Designing a nanobody against a DUF306 domain

The surface this nanobody covers is a patch of strands and neighbouring loops on a DUF306 domain-containing protein from Flavobacteriaceae. The strands carry several glycines and serines, and one loop supplies an isoleucine, a threonine and a methionine.

The target sequence is: MKTFGLLFSSLSLVISLSCNGNSNKKDSQNEQKNSSPQEQLSSDQENSQESLVDKKWKLTKLLGREVSELDSSAQRVFIQFSTQENRLSGNSGCNSFGGTYTLKQGNRFETSQLISTMMACENMEIEDQFIGVLQKADTYIINENTLQITKARMAPLAEFELEN

The starting nanobody is: ELQLVESGGGLVQAGGSLTVSCAASGRTFSIATMAWSRQAPGKERELVAGINDGGTTKYADTVKGRFTISRDNAKNTLYLQMNSLKPEDTAMYYCAALLVIDRPGGLYEFYWGQGTQVTVSG

Modelled complex:
Amino acid sequence: MKTFGLLFSSLSLVISLSCNGNSNKKDSQNEQKNSSPQEQLSSDQENSQESLVDKKWKLTKLLGREVSELDSSAQRVFIQFSTQENRLSGNSGCNSFGGTYTLKQGNRFETSQLISTMMACENMEIEDQFIGVLQKADTYIINENTLQITKARMAPLAEFELEN
Amino acid sequence: ELQLVESGGGLVQAGGSLTVSCAASGRTFSIATMAWSRQAPGKERELVAGINDGGTTKYADTVKGRFTISRDNAKNTLYLQMNSLKPEDTAMYYCAALLVIDRPGGLYEFYWGQGTQVTVSG
């Protein structure tokens, strides 16, 4: 029986064991600040909403494959989450697309139905995969200049790098 | 900088026909991709039909063969001709536009209208 195997993933915590120093904080005090907008100021590395929005994110991986390994249309793919009217937009290969998004607690997001310019592309596979990924994803993770989107706790469905 | 105003909604009997229109203001209608979406009470908004600046159209399977999207660029107007209407076509119908703008700081714009109600009785 391998049910134990799951808990050594607590091992993921292991590396830091650092909880020793941090747990002192004990922070009952922290509870109150949970809802404060200021709580998210701790660092831009915490995947805050500010790190996500009003930035251009250029695709680097799609469904586990590097953009360099894909059709050249993948090199045109990018997304942007605009704070103006919560617009989500970008390029999905050869078409532009747009819609709206909603951000939720815990680095979650949802997208509306997307509309595209509907031109025929030489290779529609990248476009179809990317739009499908974007509509399926519900969580974003930002580390400095990289963005990942995923469904629940699965492997990233797409990965991006901040442009410029 | 497109403003979209829908009109032509109303009450119609099942099996009947209705045309809804979307008037756009602004000079960029002719280069926009236009679409109709609809939302029934308690349901999610769904794409009904789209038409790009070159005239290519797409339709949801639920309306294919019954609905026709068209545009008149001279009048800055988008149309949806709805035939053989069914009670399940009852919804608020929204005009939408996707505009690709090649300006510094803004690459794409997306607009919705306020909607027009279509009610199919019977």

All structures and effects on binding here come from a prediction model, so they are informed guesses and not measurements.

At the start, the binder's CDR3 loop covers the strands. Its Leu98 touches target Phe97, Ile115 and Ser116, and its Tyr108 lies against target Phe78, Ser89, Gly90 and Ser96. Binder Phe110 rests on target Gly98, Gly99 and Ile115, with a backbone hydrogen bond to target Arg87. In CDR2, binder Asn52 hydrogen-bonds to the backbone of target Thr117 and Met118. Each step mutates the best binder so far, which we call the template.

We begin with glycine 106 to leucine, in CDR3. The variant is predicted to perform worse than the template. The glycine has no stable target contact, and with leucine the model cannot place the binder reliably. No lost contact explains this, though the loop may need glycine's flexibility.

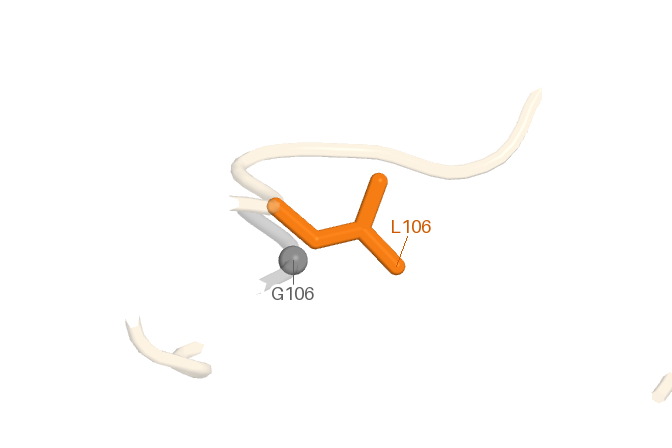
Glycine 106 to leucine is overlaid on the template's pose, old side chain gray and new orange, with no target residue (otherwise blue) near enough to draw. The close-ups each come from a single predicted structure, whose polar contacts are dashed; the discussion ignores those that don't recur across predictions.

The next step pairs threonine 56 to lysine, in CDR2, with phenylalanine 110 to arginine. Predicted binding deteriorates sharply. Binder Thr56 only grazes target Met118, whereas Phe110 covers the target's glycine pair and Ile115, and the variant has no dependable placement. Putting a charge on that nonpolar patch is the likelier cause, but the mutations are not separated here.

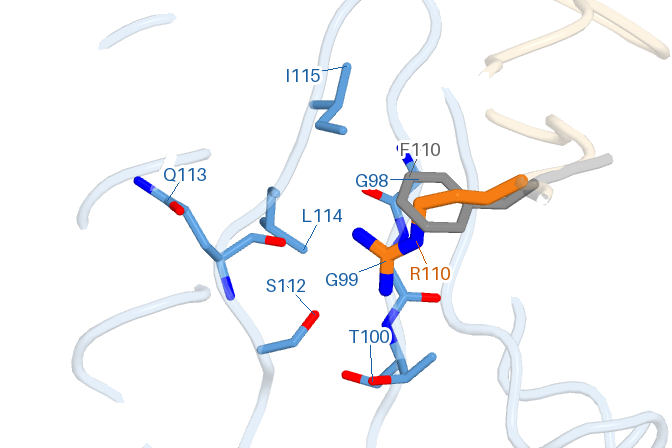
Phenylalanine 110 to arginine is overlaid on the template's pose, near target Gly98, Gly99 and Ile115.

With valine 100 to threonine, in CDR3, the modelled interaction is essentially unaffected. Valine brushes target Ser96 and Thr117, and the similarly shaped but polar threonine makes no lasting contact. Those light touches seem to matter little, and we keep the template.

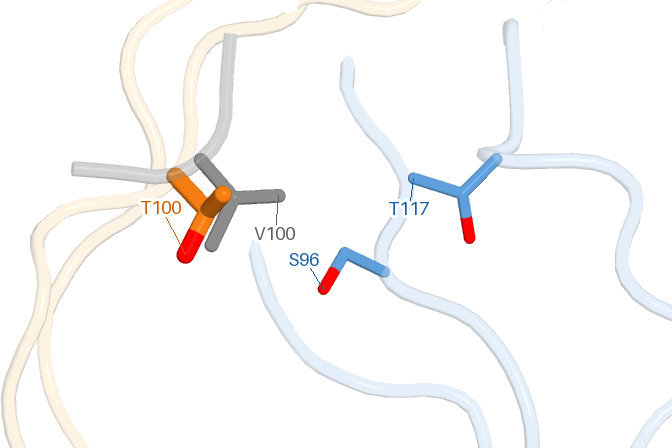
Valine 100 to threonine is shown with target Ser96 and Thr117.

Threonine 56 to isoleucine is predicted to perform on par with the template. Both side chains only skim target Met118, so the added hydrophobicity probably has little to bury against. A hydrogen bond appears between binder Ser37 and target Gln113, but the mutation is not kept.

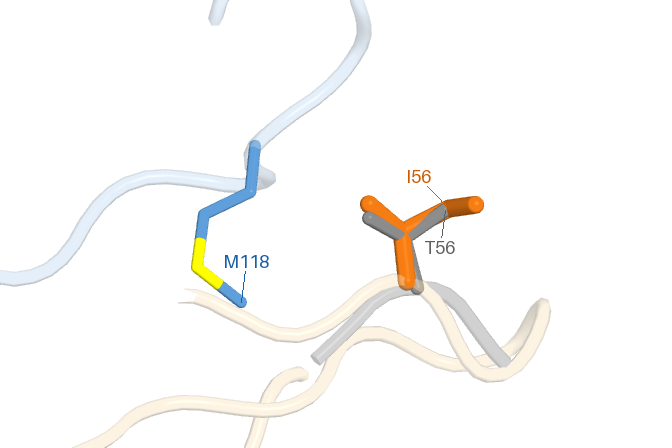
Threonine 56 to isoleucine is shown beside target Met118.

For alanine 96 to tryptophan, at the base of CDR3, binding is expected to deteriorate. The alanine just reaches target Ile115, and the variant's position on the target is uncertain. There is probably no room for so large a ring.

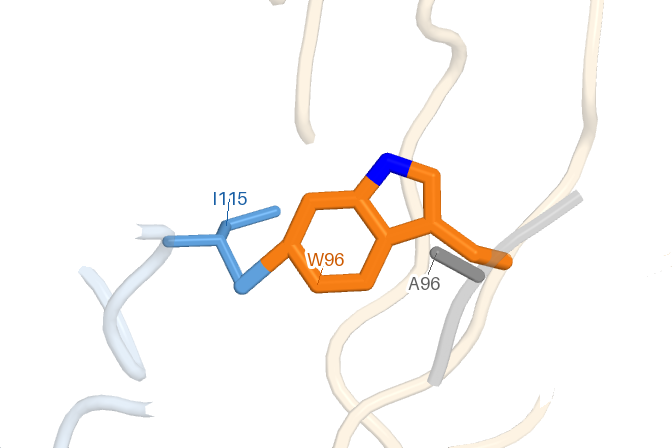
Alanine 96 to tryptophan is shown beside target Ile115.

Glycine 50 to serine, in CDR2, leaves the computed interaction about the same. Serine packs against target Met118, which glycine hardly reaches, and binder Tyr108 gains a hydrogen bond to the backbone of target Gly90. Extra contacts need not make a better design, and the template stands.

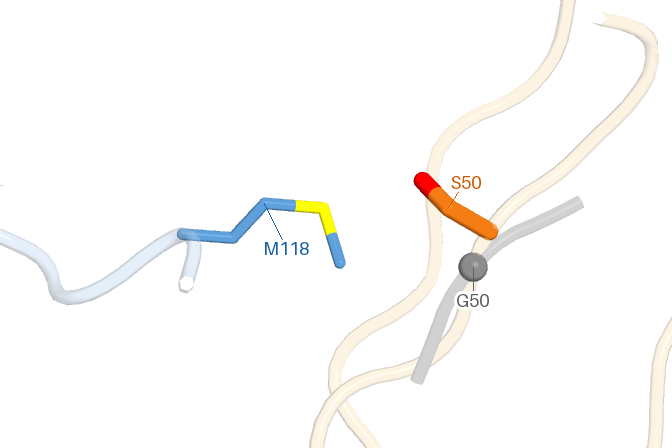
Glycine 50 to serine is shown with target Met118.

Asparagine 52 to tyrosine is predicted to perform far worse than the template. The small amide hydrogen-bonds to the backbone of target Thr117 and Met118, while the tyrosine variant finds no convincing fit. A bulky ring presumably cannot reproduce that close polar pairing.

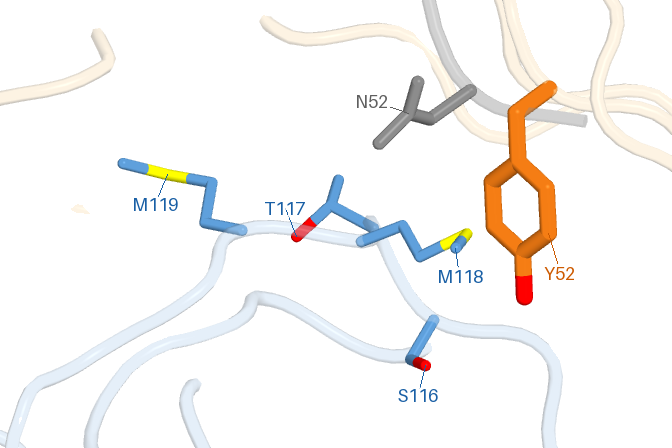
Asparagine 52 to tyrosine is shown with target Ser116, Thr117, Met118 and Met119.

For phenylalanine 110 to asparagine, predicted binding falls steeply. The ring that covers target Gly98, Gly99 and Ile115 is gone, and the binder can no longer be placed with confidence. Glycines leave a flat stretch of strand exposed, which a short polar side chain probably covers poorly.

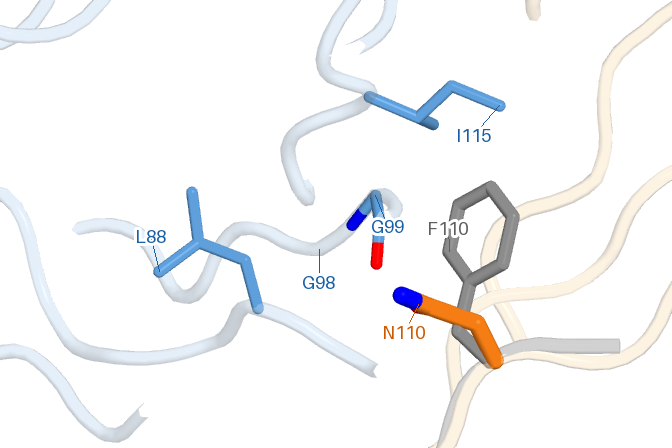
Phenylalanine 110 to asparagine is overlaid on the template's pose, near target Leu88, Gly98, Gly99 and Ile115.

Now take threonine 33 to valine, in CDR1, together with proline 104 to glutamate, in CDR3. The modelled interaction benefits. Valine rests against target Thr117 as threonine does, with a methyl replacing the hydroxyl. Glutamate makes a backbone hydrogen bond to target Lys56, where proline has no regular partner. Binder Tyr108 also leaves target Phe78 and bonds to the backbone of target Gly90. Either more hydrophobic packing or a freer loop could be responsible, and both mutations enter the template.

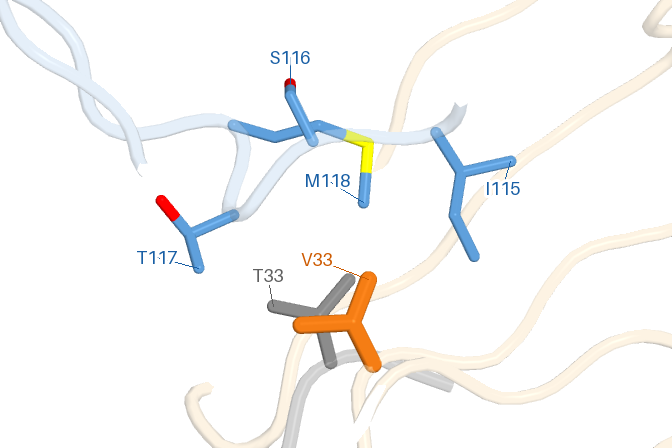
Threonine 33 to valine is shown with target Ile115, Ser116, Thr117 and Met118.

Asparagine 52 to leucine is predicted to perform worse than this new template. Leucine lies against target Thr117 and Met118 but cannot make asparagine's hydrogen bond to the Thr117 backbone. The binder shifts, gaining some contacts while losing its bonds to target Lys56 and Gly90. As with tyrosine, a less polar side chain seems a poor substitute for the amide.

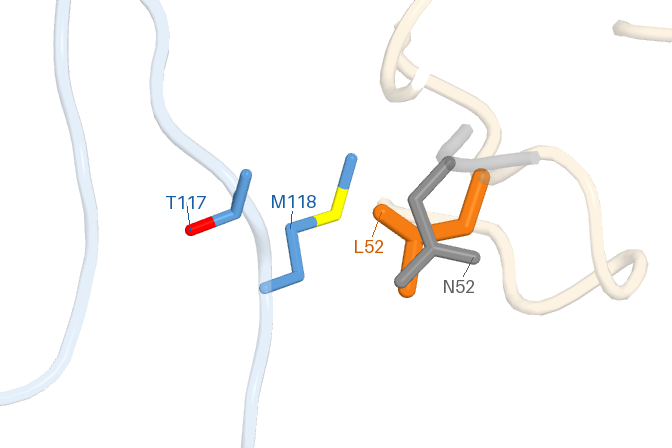
Asparagine 52 to leucine is shown with target Thr117 and Met118.

For phenylalanine 110 to aspartate, binding is expected to deteriorate greatly. In this template the ring covers target Gly98, Gly99, Thr100 and Ile115, and with aspartate no trustworthy complex emerges. Burying a carboxylate on that largely nonpolar surface is probably costly.

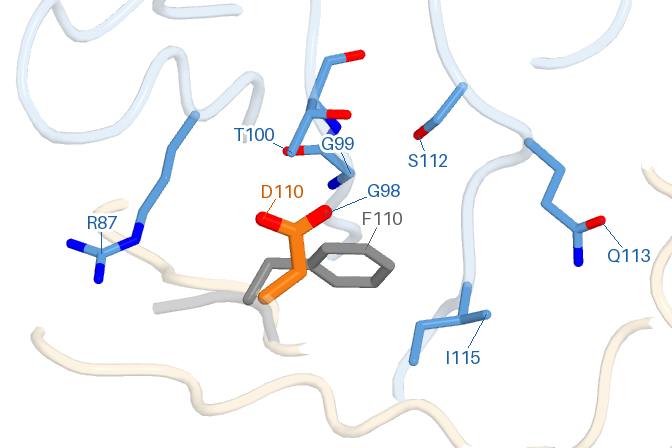
Phenylalanine 110 to aspartate is overlaid on the template's pose, near target Arg87, Gly98, Gly99 and Ile115.

With arginine 103 to lysine, in CDR3, the computed interaction suffers. Arginine lightly touches target Phe78, Asn91, Cys94, Asn95, Ser96 and Met119. Lysine reaches only Phe78 and Ser96 of these, and the binder moves. Since the charge is conserved, arginine's length and broad tip may be what counts.

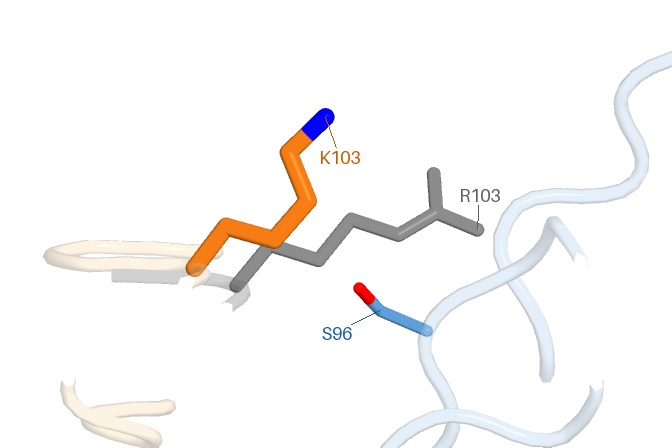
Arginine 103 to lysine is shown near target Ser96, with the old binder overlaid on the new pose.

Phenylalanine 110 to glutamine is predicted to perform far worse than the template. Ring packing across target Gly98, Gly99, Thr100 and Ile115 gives way to an uncertain placement. Glutamine is neutral and longer than asparagine, so neither charge nor short reach alone seems to explain the losses here.

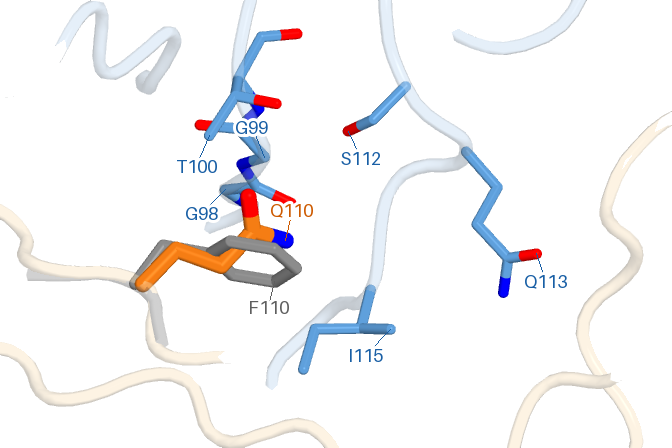
Phenylalanine 110 to glutamine is overlaid on the template's pose, near target Gly98, Gly99, Thr100 and Ile115.

For glutamate 109 to valine, in CDR3, predicted binding deteriorates severely. Glutamate lies against target Arg87, and with valine the model settles on no reliable arrangement. A long acidic side chain plausibly suits that positive neighbour better than a short, branched, nonpolar one.

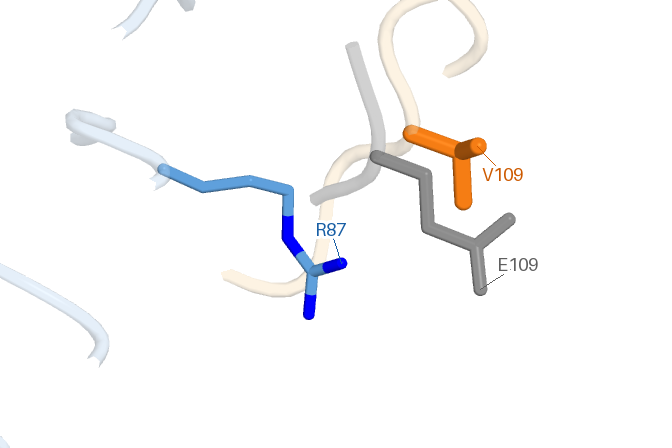
Glutamate 109 to valine is shown beside target Arg87.

With phenylalanine 29 to serine, in CDR1, the modelled interaction benefits. Neither residue holds a contact with the target, so the effect is presumably indirect. Binder Asn52 and Tyr108 gain packing against target Met118 and Thr117 respectively, and binder Phe110 regains the backbone bond to target Arg87 seen at the start. Contacts with target Lys56, Ser89 and Gln113 are lost, so the exchange does not clearly explain the gain. Ser29 joins the template.

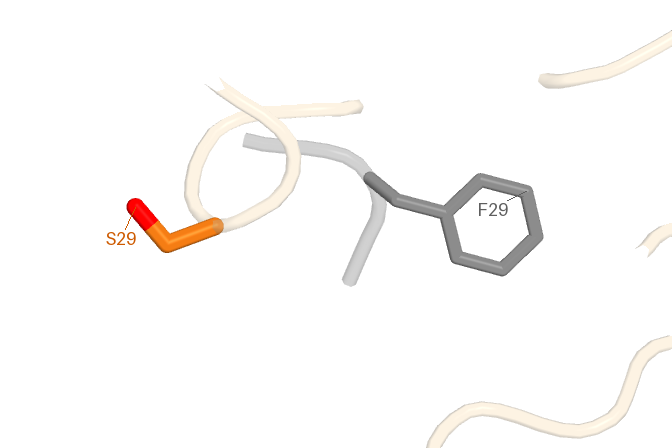
Phenylalanine 29 to serine is shown with the old binder overlaid on the new pose and no target residue close enough to draw.

Another step combines glycine 50 to threonine with tyrosine 111 to threonine, the latter in CDR3. The variant is predicted to perform far worse than the template. Binder Thr50 presses on target Met118 more than glycine does, while binder Thr111 scarcely reaches target Arg87, against which the tyrosine packs. Binder Asn52 loses its bond to the target Met118 backbone, although binder Leu47 gains contacts with target Gln113 and Ile115. Crowding in CDR2, the missing ring, or both could be to blame.

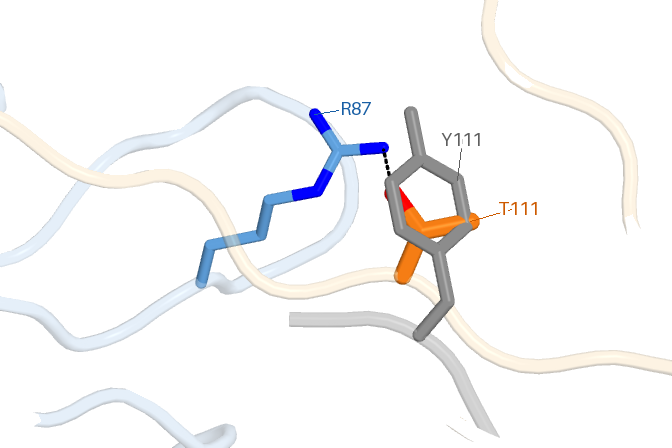
Tyrosine 111 to threonine is shown beside target Arg87.

For valine 100 to glutamate, predicted binding persists roughly unchanged. Neither side chain engages the target consistently, though the binder shifts and its Val33 picks up target Ile115. The position again looks tolerant, and the template keeps valine.

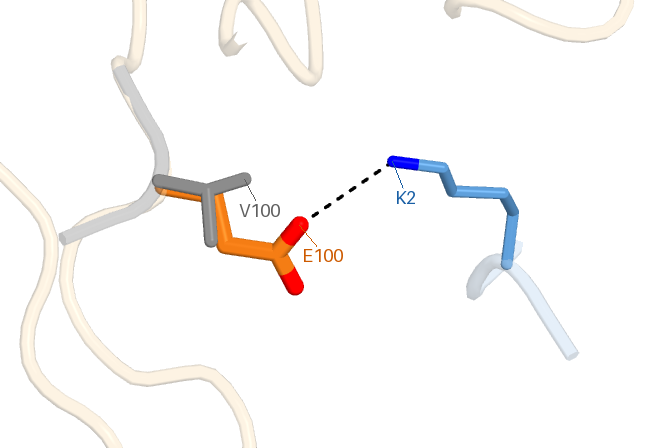
Valine 100 to glutamate is shown near target Lys2, with the old binder overlaid on the new pose.

With phenylalanine 110 to tyrosine, the computed interaction benefits. Tyrosine preserves the packing over target Gly98, Gly99, Thr100 and Ile115 and the backbone bond to target Arg87, while binder Tyr108 gains a backbone hydrogen bond to target Ser89. Keeping the ring probably explains why it fits, but no new contact of its own accounts for the improvement. The mutation is kept.

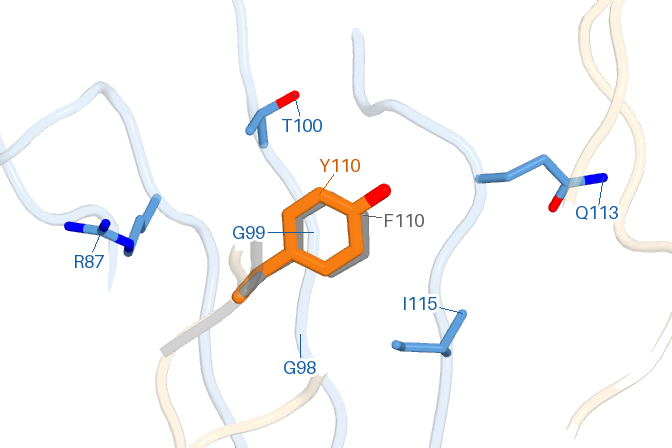
Phenylalanine 110 to tyrosine is shown with target Arg87, Gly98, Gly99, Thr100 and Ile115.

The best design therefore carries Ser29, Val33, Glu104 and Tyr110. It is predicted to be far better than the starting nanobody, and its interface is modelled with confidence.

Its sequence is: ELQLVESGGGLVQAGGSLTVSCAASGRTSSIAVMAWSRQAPGKERELVAGINDGGTTKYADTVKGRFTISRDNAKNTLYLQMNSLKPEDTAMYYCAALLVIDREGGLYEYYWGQGTQVTVSG

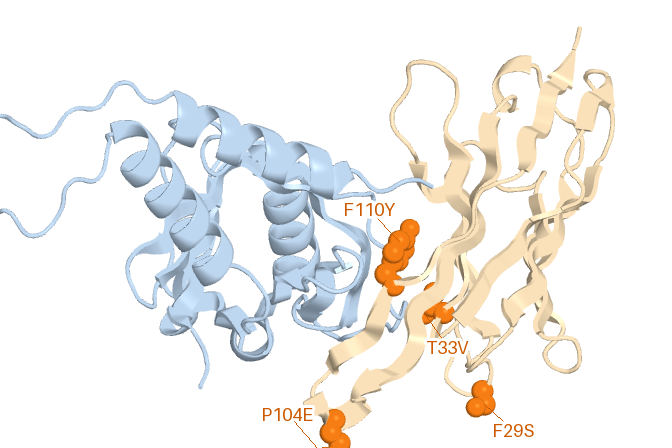
The whole final complex is shown with the target pale blue, the binder pale orange and the side chains that differ from the start as orange spheres.

What does this target want? Above all, the predictions favor an aromatic ring at binder position 110, preferably tyrosine, over target Gly98, Gly99, Thr100 and Ile115. They favor asparagine at binder position 52, bonded to the backbone of target Thr117 and Met118, and glutamate at binder position 109 against target Arg87. Binder Tyr111 lies against the same arginine and may matter too, though it is never mutated alone. Binder Leu98 and Tyr108 supply further packing, but no alternatives are tested.

Elsewhere in the binder, the predictions favor Ser29, the pair Val33 and Glu104, and keeping Arg103, while threonine or glutamate at 100, isoleucine at 56 and serine at 50 make little difference. They argue against tryptophan at 96, leucine at 106, valine at 109, hydrophobic replacements at 52, and any trade of the ring at 110 for a charged or amide side chain.